# A nanobody against YlxR: helix faces and an exposed backbone

A protein surface that mixes small hydrocarbon groups with polar ones sets a binder two tasks at once. It must cover the nonpolar patches closely, and it must offer partners to the hydroxyls, charges and backbone groups that it takes away from water. The YlxR family protein of Actinobaculum suis presents such a site, formed by two helices and the loops beside them. The binder here is a nanobody of 121 residues.

Target sequence: MNPRTCVGCRAKDEAKNMVRLVLRDHHVLADTRRHMPGRGAWIHGSATCISRALRSGALPRAFRSRVDATPFTATIITNDQ

Starting nanobody: QVQLQESGGGLVQPGGSLRLSCAASGRTFSDDIMSWFRQAPGKEREFVATALSDGGKTFYADSVQGRFTVSRDNAKNTVYLQMNSLKPEDTAVYYCAILAAGPGPHSKAYWGQGTQVTVSS

The two are predicted to dock like this:
């Protein structure tokens, strides 16, 4: 298993415990099926890690671009059923 | 145990205003992410607004930016959505959702039952 670093808390963890994020047209999307091409970032789907990433500059740094994080946040909230 | 109840919906004319409330019980919500979603008939549930757990940072869907304001009162375990300059396109059932802070790599989301907002002449 290749550990990944969470962009929220910066801890290393297994990919199975995290959500892959990709950037499309400046929108940060949750790639829940891990099929989307491109640069990926990783985050725990926890309120703490999401809040830290959204309050900091972690997502623009990870993607080296300005970002709209609304789509990934909405997806995590709607899909954790 | 955890329950969310929306209120404040109703019928309003275009250009009008409404204030929705979401009262939460069963846990302390000061560390949670609290959000509003909406669903019009025949459409998918869509994101409206989010209030982060602290500091007052908020995010809005483009369609409501500048017209809607989300806020929270942690002492009352309540999140609000002030909706101004309402349009017929805002007609939907509005849902409160929280992403609950807790141990572990994934937080659980909780949903209210919704409140109807109808914007019509």
């Amino acid at each position: 298993m290749n550990p990944r670093t969470c962009v929220g808390c910066r801890a290393k963890d297994e990919a199975k415990n995290m959500v892959r994020l990709v950037l499309r047209d400046h929108h940060v999307l949750a790639d829940t099926r891990r099929h989307m091409p491109g640069r990926g970032a990783w985050i725990h789907g926890s309120a703490t890690c999401i809040s830290r990433a959204l309050r900091s500059g972690a997502l623009p740094r990870a993607f080296r671009s300005r970002v709209d994080a609304t789509p990934f946040t909405a997806t995590i909230i709607t899909n954790d059923q | 145990q955890v329950q969310l109840q929306e209120s404040g919906g109703g019928l309003v004319q275009p250009g009008g205003s409404l204030r929705l409330s979401c009262a939460a019980s069963g846990r302390t919500f000061s560390d949670d992410i609290m959000s509003w979603f909406r669903q019009a008939p025949g459409k998918e549930r869509e994101f409206v607004a989010t209030a982060l757990s602290d500091g007052g940072k908020t995010f809005y869907a483009d369609s409501v930016q500048g017209r809607f304001t989300v806020s929270r009162d942690n002492a009352k375990n309540t999140v609000y959505l002030q909706m101004n300059s309402l349009k017929p396109e805002d007609t939907a059932v509005y849902y409160c959702a929280i992403l609950a802070a807790g141990p572990g790599p994934h937080s659980k989301a909780y949903w209210g039952q919704g409140t109807q907002v109808t914007v019509s002449s």

Every structure and every effect on binding described here is a computed prediction, with no measurement behind it. Residues are numbered sequentially along each chain, without an antibody numbering scheme.

In the starting model, the nanobody's Ile33, Leu52 and Phe59 lie against the target helix that runs from Ala47 to Arg55, and its Asp54 forms a salt bridge with that arginine. Framework residues Phe37, Phe47 and Trp111 cover the second target helix, from Thr70 to Asp80. CDR3 spans both helices and reaches the target loops around Asn17 and Gly45. Each variant is compared with the reference, the best design up to that point.

## CDR3 and CDR2 around the helices

Ala101→Lys, in CDR3, scores far below the starting design. The alanine only grazes the target's Ala47, and with lysine there is no reliable model of the complex. A long, charged side chain may be hard to accommodate here, though so slight an original contact does not explain the loss. Alanine stays.

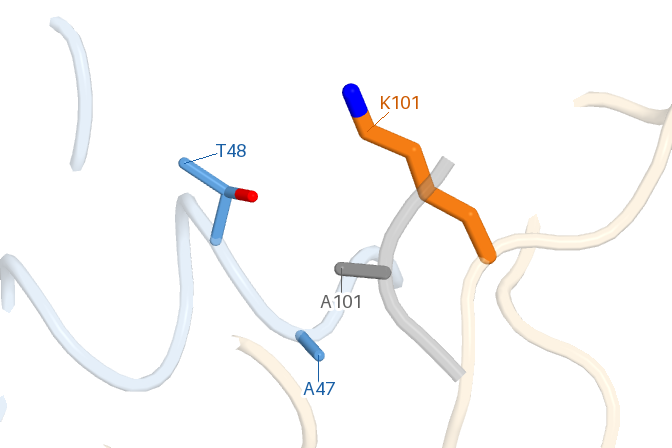
Ala101→Lys near the target's Ala47 and Thr48, with the old side chain gray, the new one orange and target residues blue. Dashes in these pictures mark polar contacts in a single prediction; the description keeps to bonds found in a majority of the models.

Ala97→Glu, at the base of CDR3, is also expected to hurt binding badly. The original methyl group lies just within reach of the target's Ile77, whereas the variant cannot be placed with confidence. A plausible cause is the cost of bringing a carboxylate next to hydrocarbon without a polar partner. The reference is unchanged.

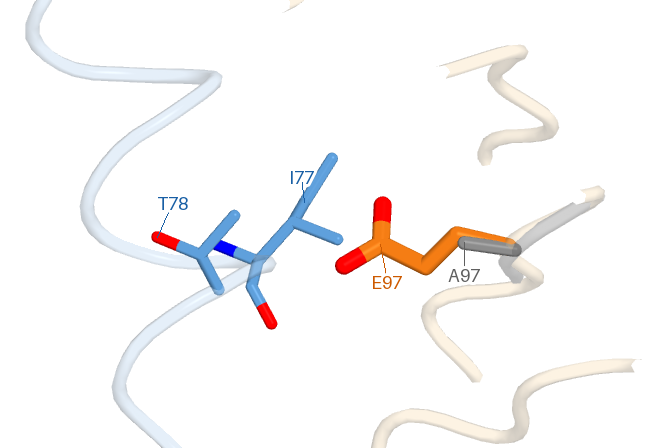
Ala97→Glu, laid onto the earlier design's pose, beside the target's Ile77 and Thr78.

With Leu52→Trp in CDR2, the score falls far below the reference. Leucine rests on the target's Leu54 and Arg55, whose long side chain offers a nonpolar stretch beneath its charge. Tryptophan yields no dependable binding arrangement, which suggests that a rigid double ring is too large for this place. Leucine is retained.

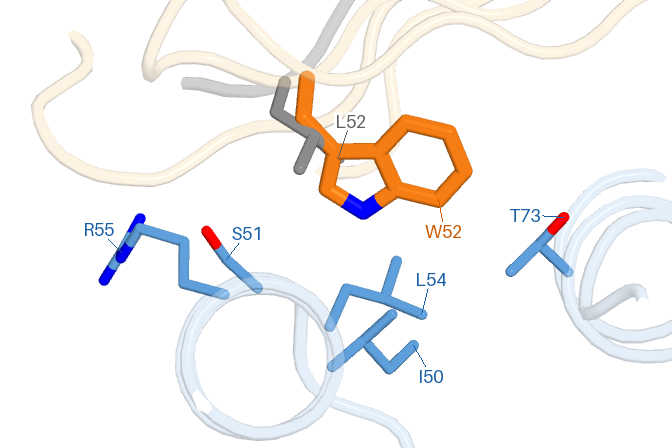
Leu52→Trp with the target's Ile50, Ser51, Leu54, Arg55 and Thr73.

Pro105→Gly, in CDR3, likewise scores far lower and is dropped. Proline sits against the target's Asn17 and His44, while its backbone hydrogen-bonds to that of the target's Gly45. With glycine, the position of the nanobody becomes uncertain. The substitution removes both a packing surface and a restraint on the backbone, and either could matter.

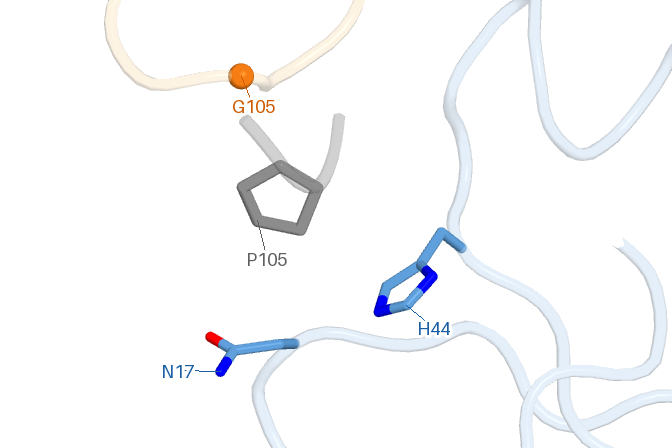
Pro105→Gly, overlaid on the earlier design's pose, with the target's Asn17 and His44.

## CDR2 at the target's Leu54 and Arg55

Phe59→Trp scores about level with the reference. Either aromatic ring lies against the target's Leu54, so the larger one repeats an existing contact. This position seems to have room that position 52 lacks, but filling it brings no predicted benefit, and phenylalanine remains.

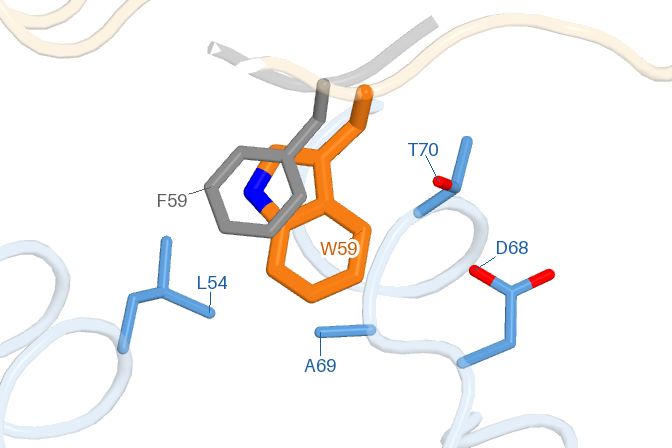
Phe59→Trp beside the target's Leu54, Asp68, Ala69 and Thr70.

Ser53→Ala makes no appreciable difference to the score. Both small side chains merely brush the target's Ser51, and a new contact between the nanobody's Trp111 and the target's terminal Gln81 does not shift the balance. The serine hydroxyl apparently contributes little. The starting design is still the reference.

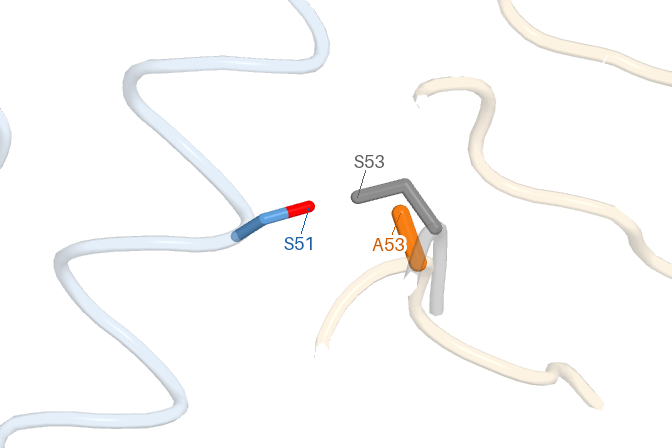
Ser53→Ala near the target's Ser51.

At the same position, Ser53→His scores above the reference. Histidine reaches the target's Arg55, lying against it and forming a hydrogen bond that neither serine nor alanine makes. A neutral imidazole can accept a hydrogen bond from arginine, so length combined with polarity is a likely advantage.

The rest of the interface adjusts too. The nanobody's Ile33, Phe59 and Ala97 gain contacts with the target's Ile76, Thr73 and Ile77, respectively. Its Phe37 and Phe47 lose the target's Ala74 and Thr70, and its Ala109 loses a backbone hydrogen bond to the target's Asp80. The gain may therefore reflect more than one new bond. The His53 variant becomes the reference.

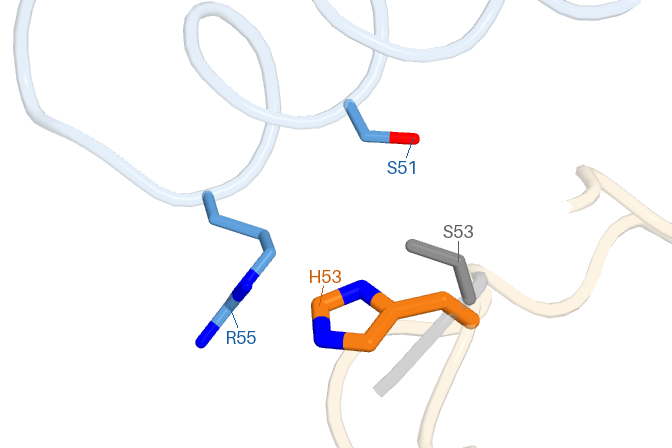
Ser53→His with the target's Ser51 and Arg55.

Next door, Asp54→Glu is expected to weaken binding severely. In the present reference the aspartate has only marginal contact with the target's Arg55, its earlier salt bridge being absent. Glutamate keeps the charge and adds one methylene, yet gives no trustworthy model of the complex. The contacts do not account for so large an effect, and aspartate is kept.

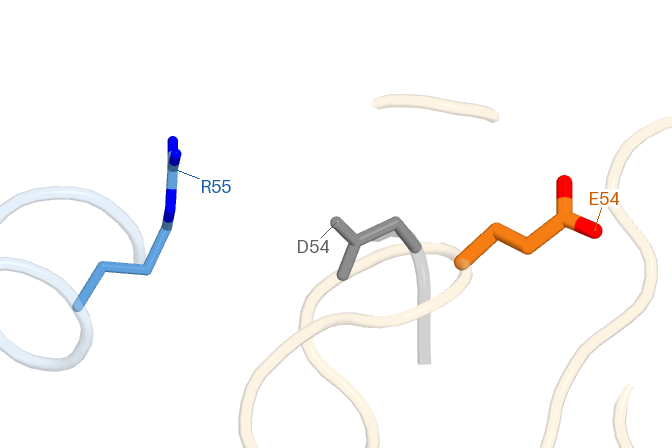
Asp54→Glu beside the target's Arg55.

Lys57→Leu leaves the score essentially where it was. Lysine scarcely reaches the target's Leu54 and Arg55, while leucine settles against both. The nanobody's His106 also gains contact with the target's Asn17, but His53 stops packing against the arginine. These changes may roughly cancel, and the substitution is not adopted.

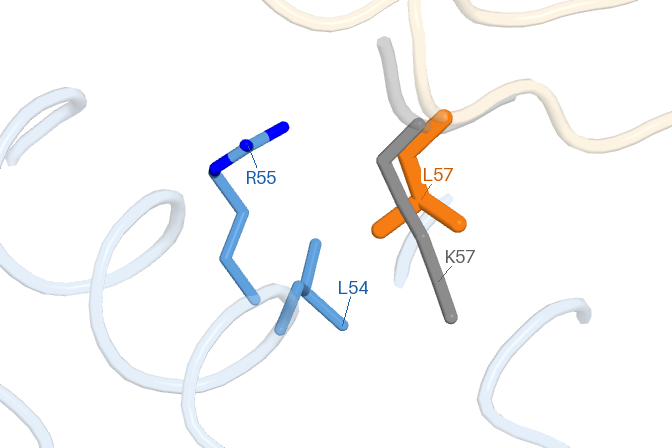
Lys57→Leu with the target's Leu54 and Arg55.

## The target's loops and second helix

His106→Trp, in CDR3, is expected to help binding. Histidine only skims the target's Asn17, Gly45 and Ser46. Tryptophan lies against Asn17 and Gly45 and extends to the target's Met18 and Val19, where a loop leads into a strand. Its broad indole ring probably covers surface that the smaller ring leaves exposed. The nanobody's Ile33 and Ser107 also gain packing with the target's Ser51 and Ala47, respectively. Trp106 joins His53 in the reference.

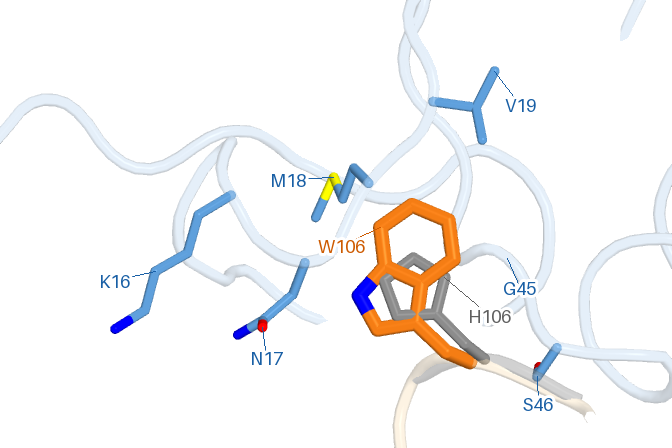
His106→Trp with the target's Lys16, Asn17, Met18, Val19, Gly45 and Ser46.

Ser35→Glu, in CDR1, scores higher than that new reference. Serine hardly reaches the target's Ile77, whereas glutamate hydrogen-bonds to the target's Thr73 and packs against both residues. Its methylenes can meet hydrocarbon while its carboxylate finds a polar partner, which may be what glutamate lacks at position 97.

Meanwhile the nanobody's Phe37, Lys57 and Leu99 gain contacts with the target's Ala74, Arg55 and Ile76, in that order. The three contacts that Ile33, Phe59 and Ala97 acquired with the arrival of His53 disappear. Glu35 is carried forward alongside His53 and Trp106.

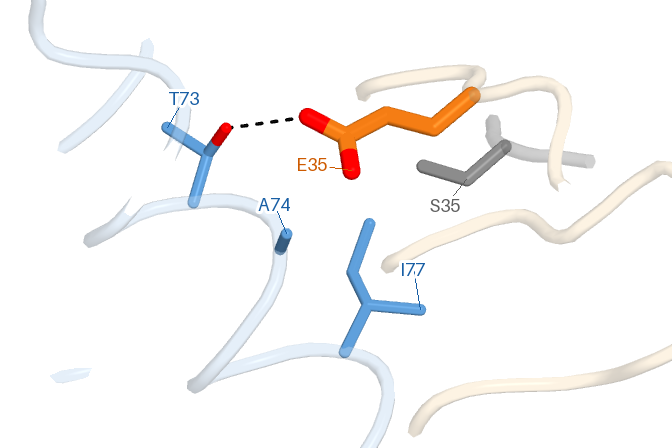
Ser35→Glu facing the target's Thr73, Ala74 and Ile77.

Leu99→Pro, in CDR3, scores far beneath the reference. Leucine bridges the two target helices, touching Ala47 on one and Ile76 and Ile77 on the other. The proline variant has no well-defined placement. Proline is shorter and lacks a backbone NH, so it could both vacate this hydrophobic space and distort the loop. Leucine stays.

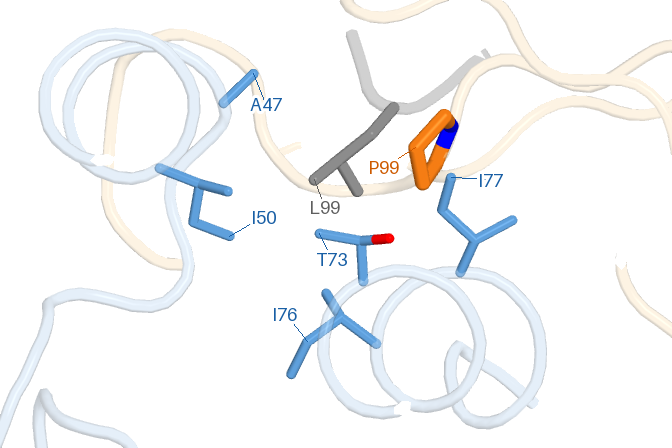
Leu99→Pro, superposed on the earlier design's pose, with the target's Ala47, Ile50, Thr73, Ile76 and Ile77.

Pro105→Ser is expected to hurt considerably. In the reference, proline makes backbone hydrogen bonds with the target's Gly45 and Ser46. Serine keeps the first, along with the contacts to the target's Asn17 and His44, but loses the second. The nanobody's Ile33 also loses the target's Ser51, and the return of the salt bridge from its Asp54 to the target's Arg55 does not compensate. Since glycine also fares badly here, the ring's restraint on the loop is a reasonable explanation for both results. Proline is retained.

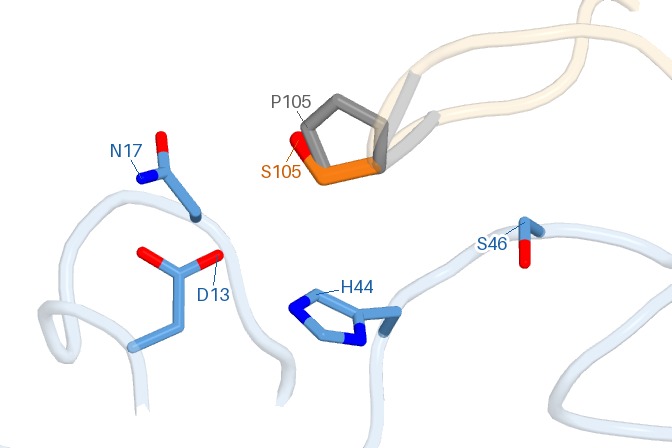
Pro105→Ser with the target's Asp13, Asn17, His44 and Ser46.

## CDR1 and CDR3 on either side of the target's Ala47

Asp31→Tyr, in CDR1, lowers the score sharply and is set aside. The aspartate is at the fringe of the interface, only just touching the target's Ala47 and Ser51, yet the tyrosine variant gives no convincing complex. These faint contacts leave the result unexplained, although an effect on the shape of CDR1 is possible.

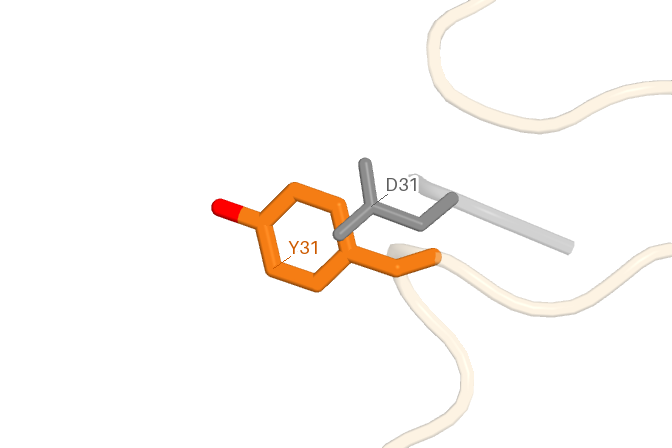
Asp31→Tyr, with no target residue close enough to be drawn.

Trp106→His, which restores the original residue, scores far below the reference. Packing against the target's Asn17, Met18, Val19 and Gly45 gives way to glancing contact with Asn17, Gly45 and Ser46. The predicted advantage of the larger ring thus holds with Glu35 present, and tryptophan stays.

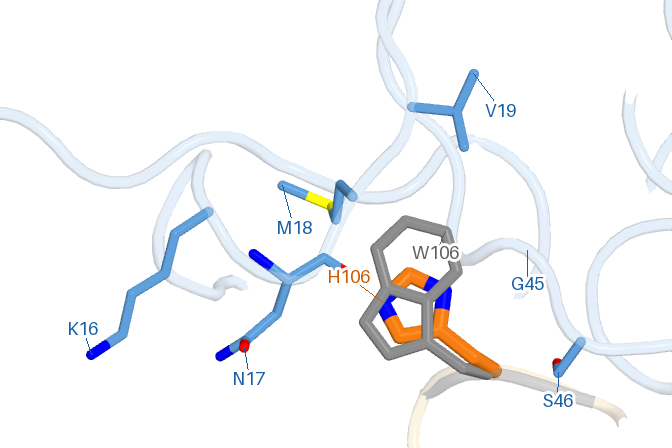
Trp106→His with the target's Lys16, Asn17, Met18, Val19, Gly45 and Ser46.

Ile33→Leu, in CDR1, is expected to do substantial harm to binding. Isoleucine fits against the target's Ala47, Ile50 and Ser51, while leucine only grazes these and Ile77. The two are isomers of similar hydrophobicity, so shape is the likely cause: isoleucine branches nearer the backbone and appears to match this helix face better. The reference keeps isoleucine.

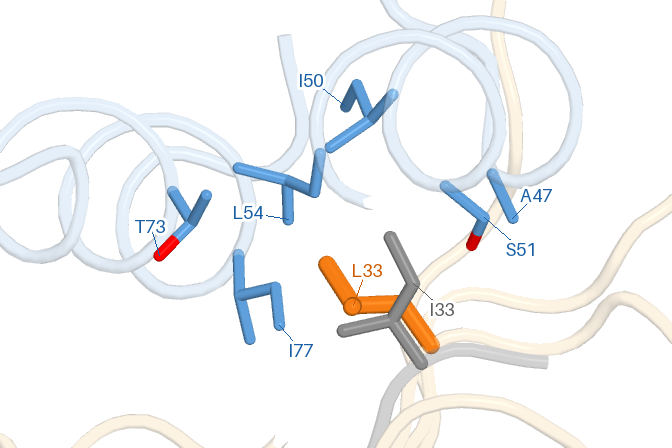
Ile33→Leu with the target's Ala47, Ile50, Ser51, Leu54, Thr73 and Ile77.

## The interface as a whole

The best design carries Ser35→Glu + Ser53→His + His106→Trp. It scores far above the starting nanobody, and its interface is modelled with confidence.

Final nanobody: QVQLQESGGGLVQPGGSLRLSCAASGRTFSDDIMEWFRQAPGKEREFVATALHDGGKTFYADSVQGRFTVSRDNAKNTVYLQMNSLKPEDTAVYYCAILAAGPGPWSKAYWGQGTQVTVSS

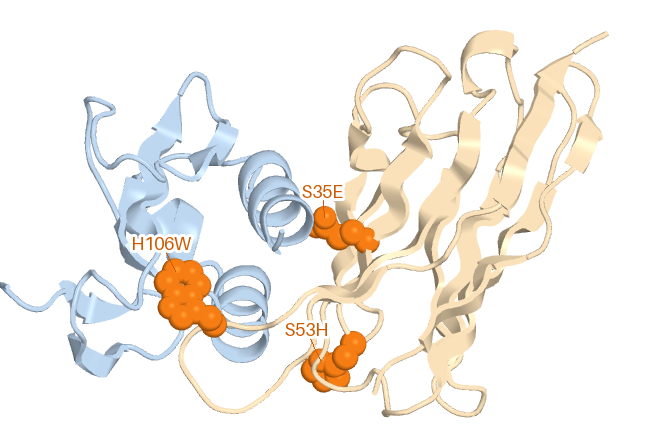
The final complex, with the target pale blue, the nanobody pale orange and the side chains that differ from the start as orange spheres.

The predictions favor a closely fitted hydrophobic center on the nanobody: β-branched Ile33 on the target's first helix, Leu52 beside the target's Leu54, and Leu99 between the helices. The framework aromatics Phe37, Phe47 and Trp111 cover the second helix, though no variant tests them. At the target's loops, the models favor rigid Pro105 and a large aromatic ring at position 106, with the nanobody's Pro105 and Ser107 pairing backbone to backbone with the target.

Polar side chains are favored where they reach a specific partner, as His53 does with the target's Arg55 and Glu35 with the target's Thr73. Nanobody positions 57 and 59 tolerate the hydrophobic replacements tried, without predicted gain. The predictions argue against long charged residues in place of Ala97 or Ala101, tryptophan at 52, proline at 99, glycine or serine at 105, and tyrosine at 31. Even Ile33→Leu and Asp54→Glu are strongly disfavored, so chemical similarity alone is a poor guide on this surface.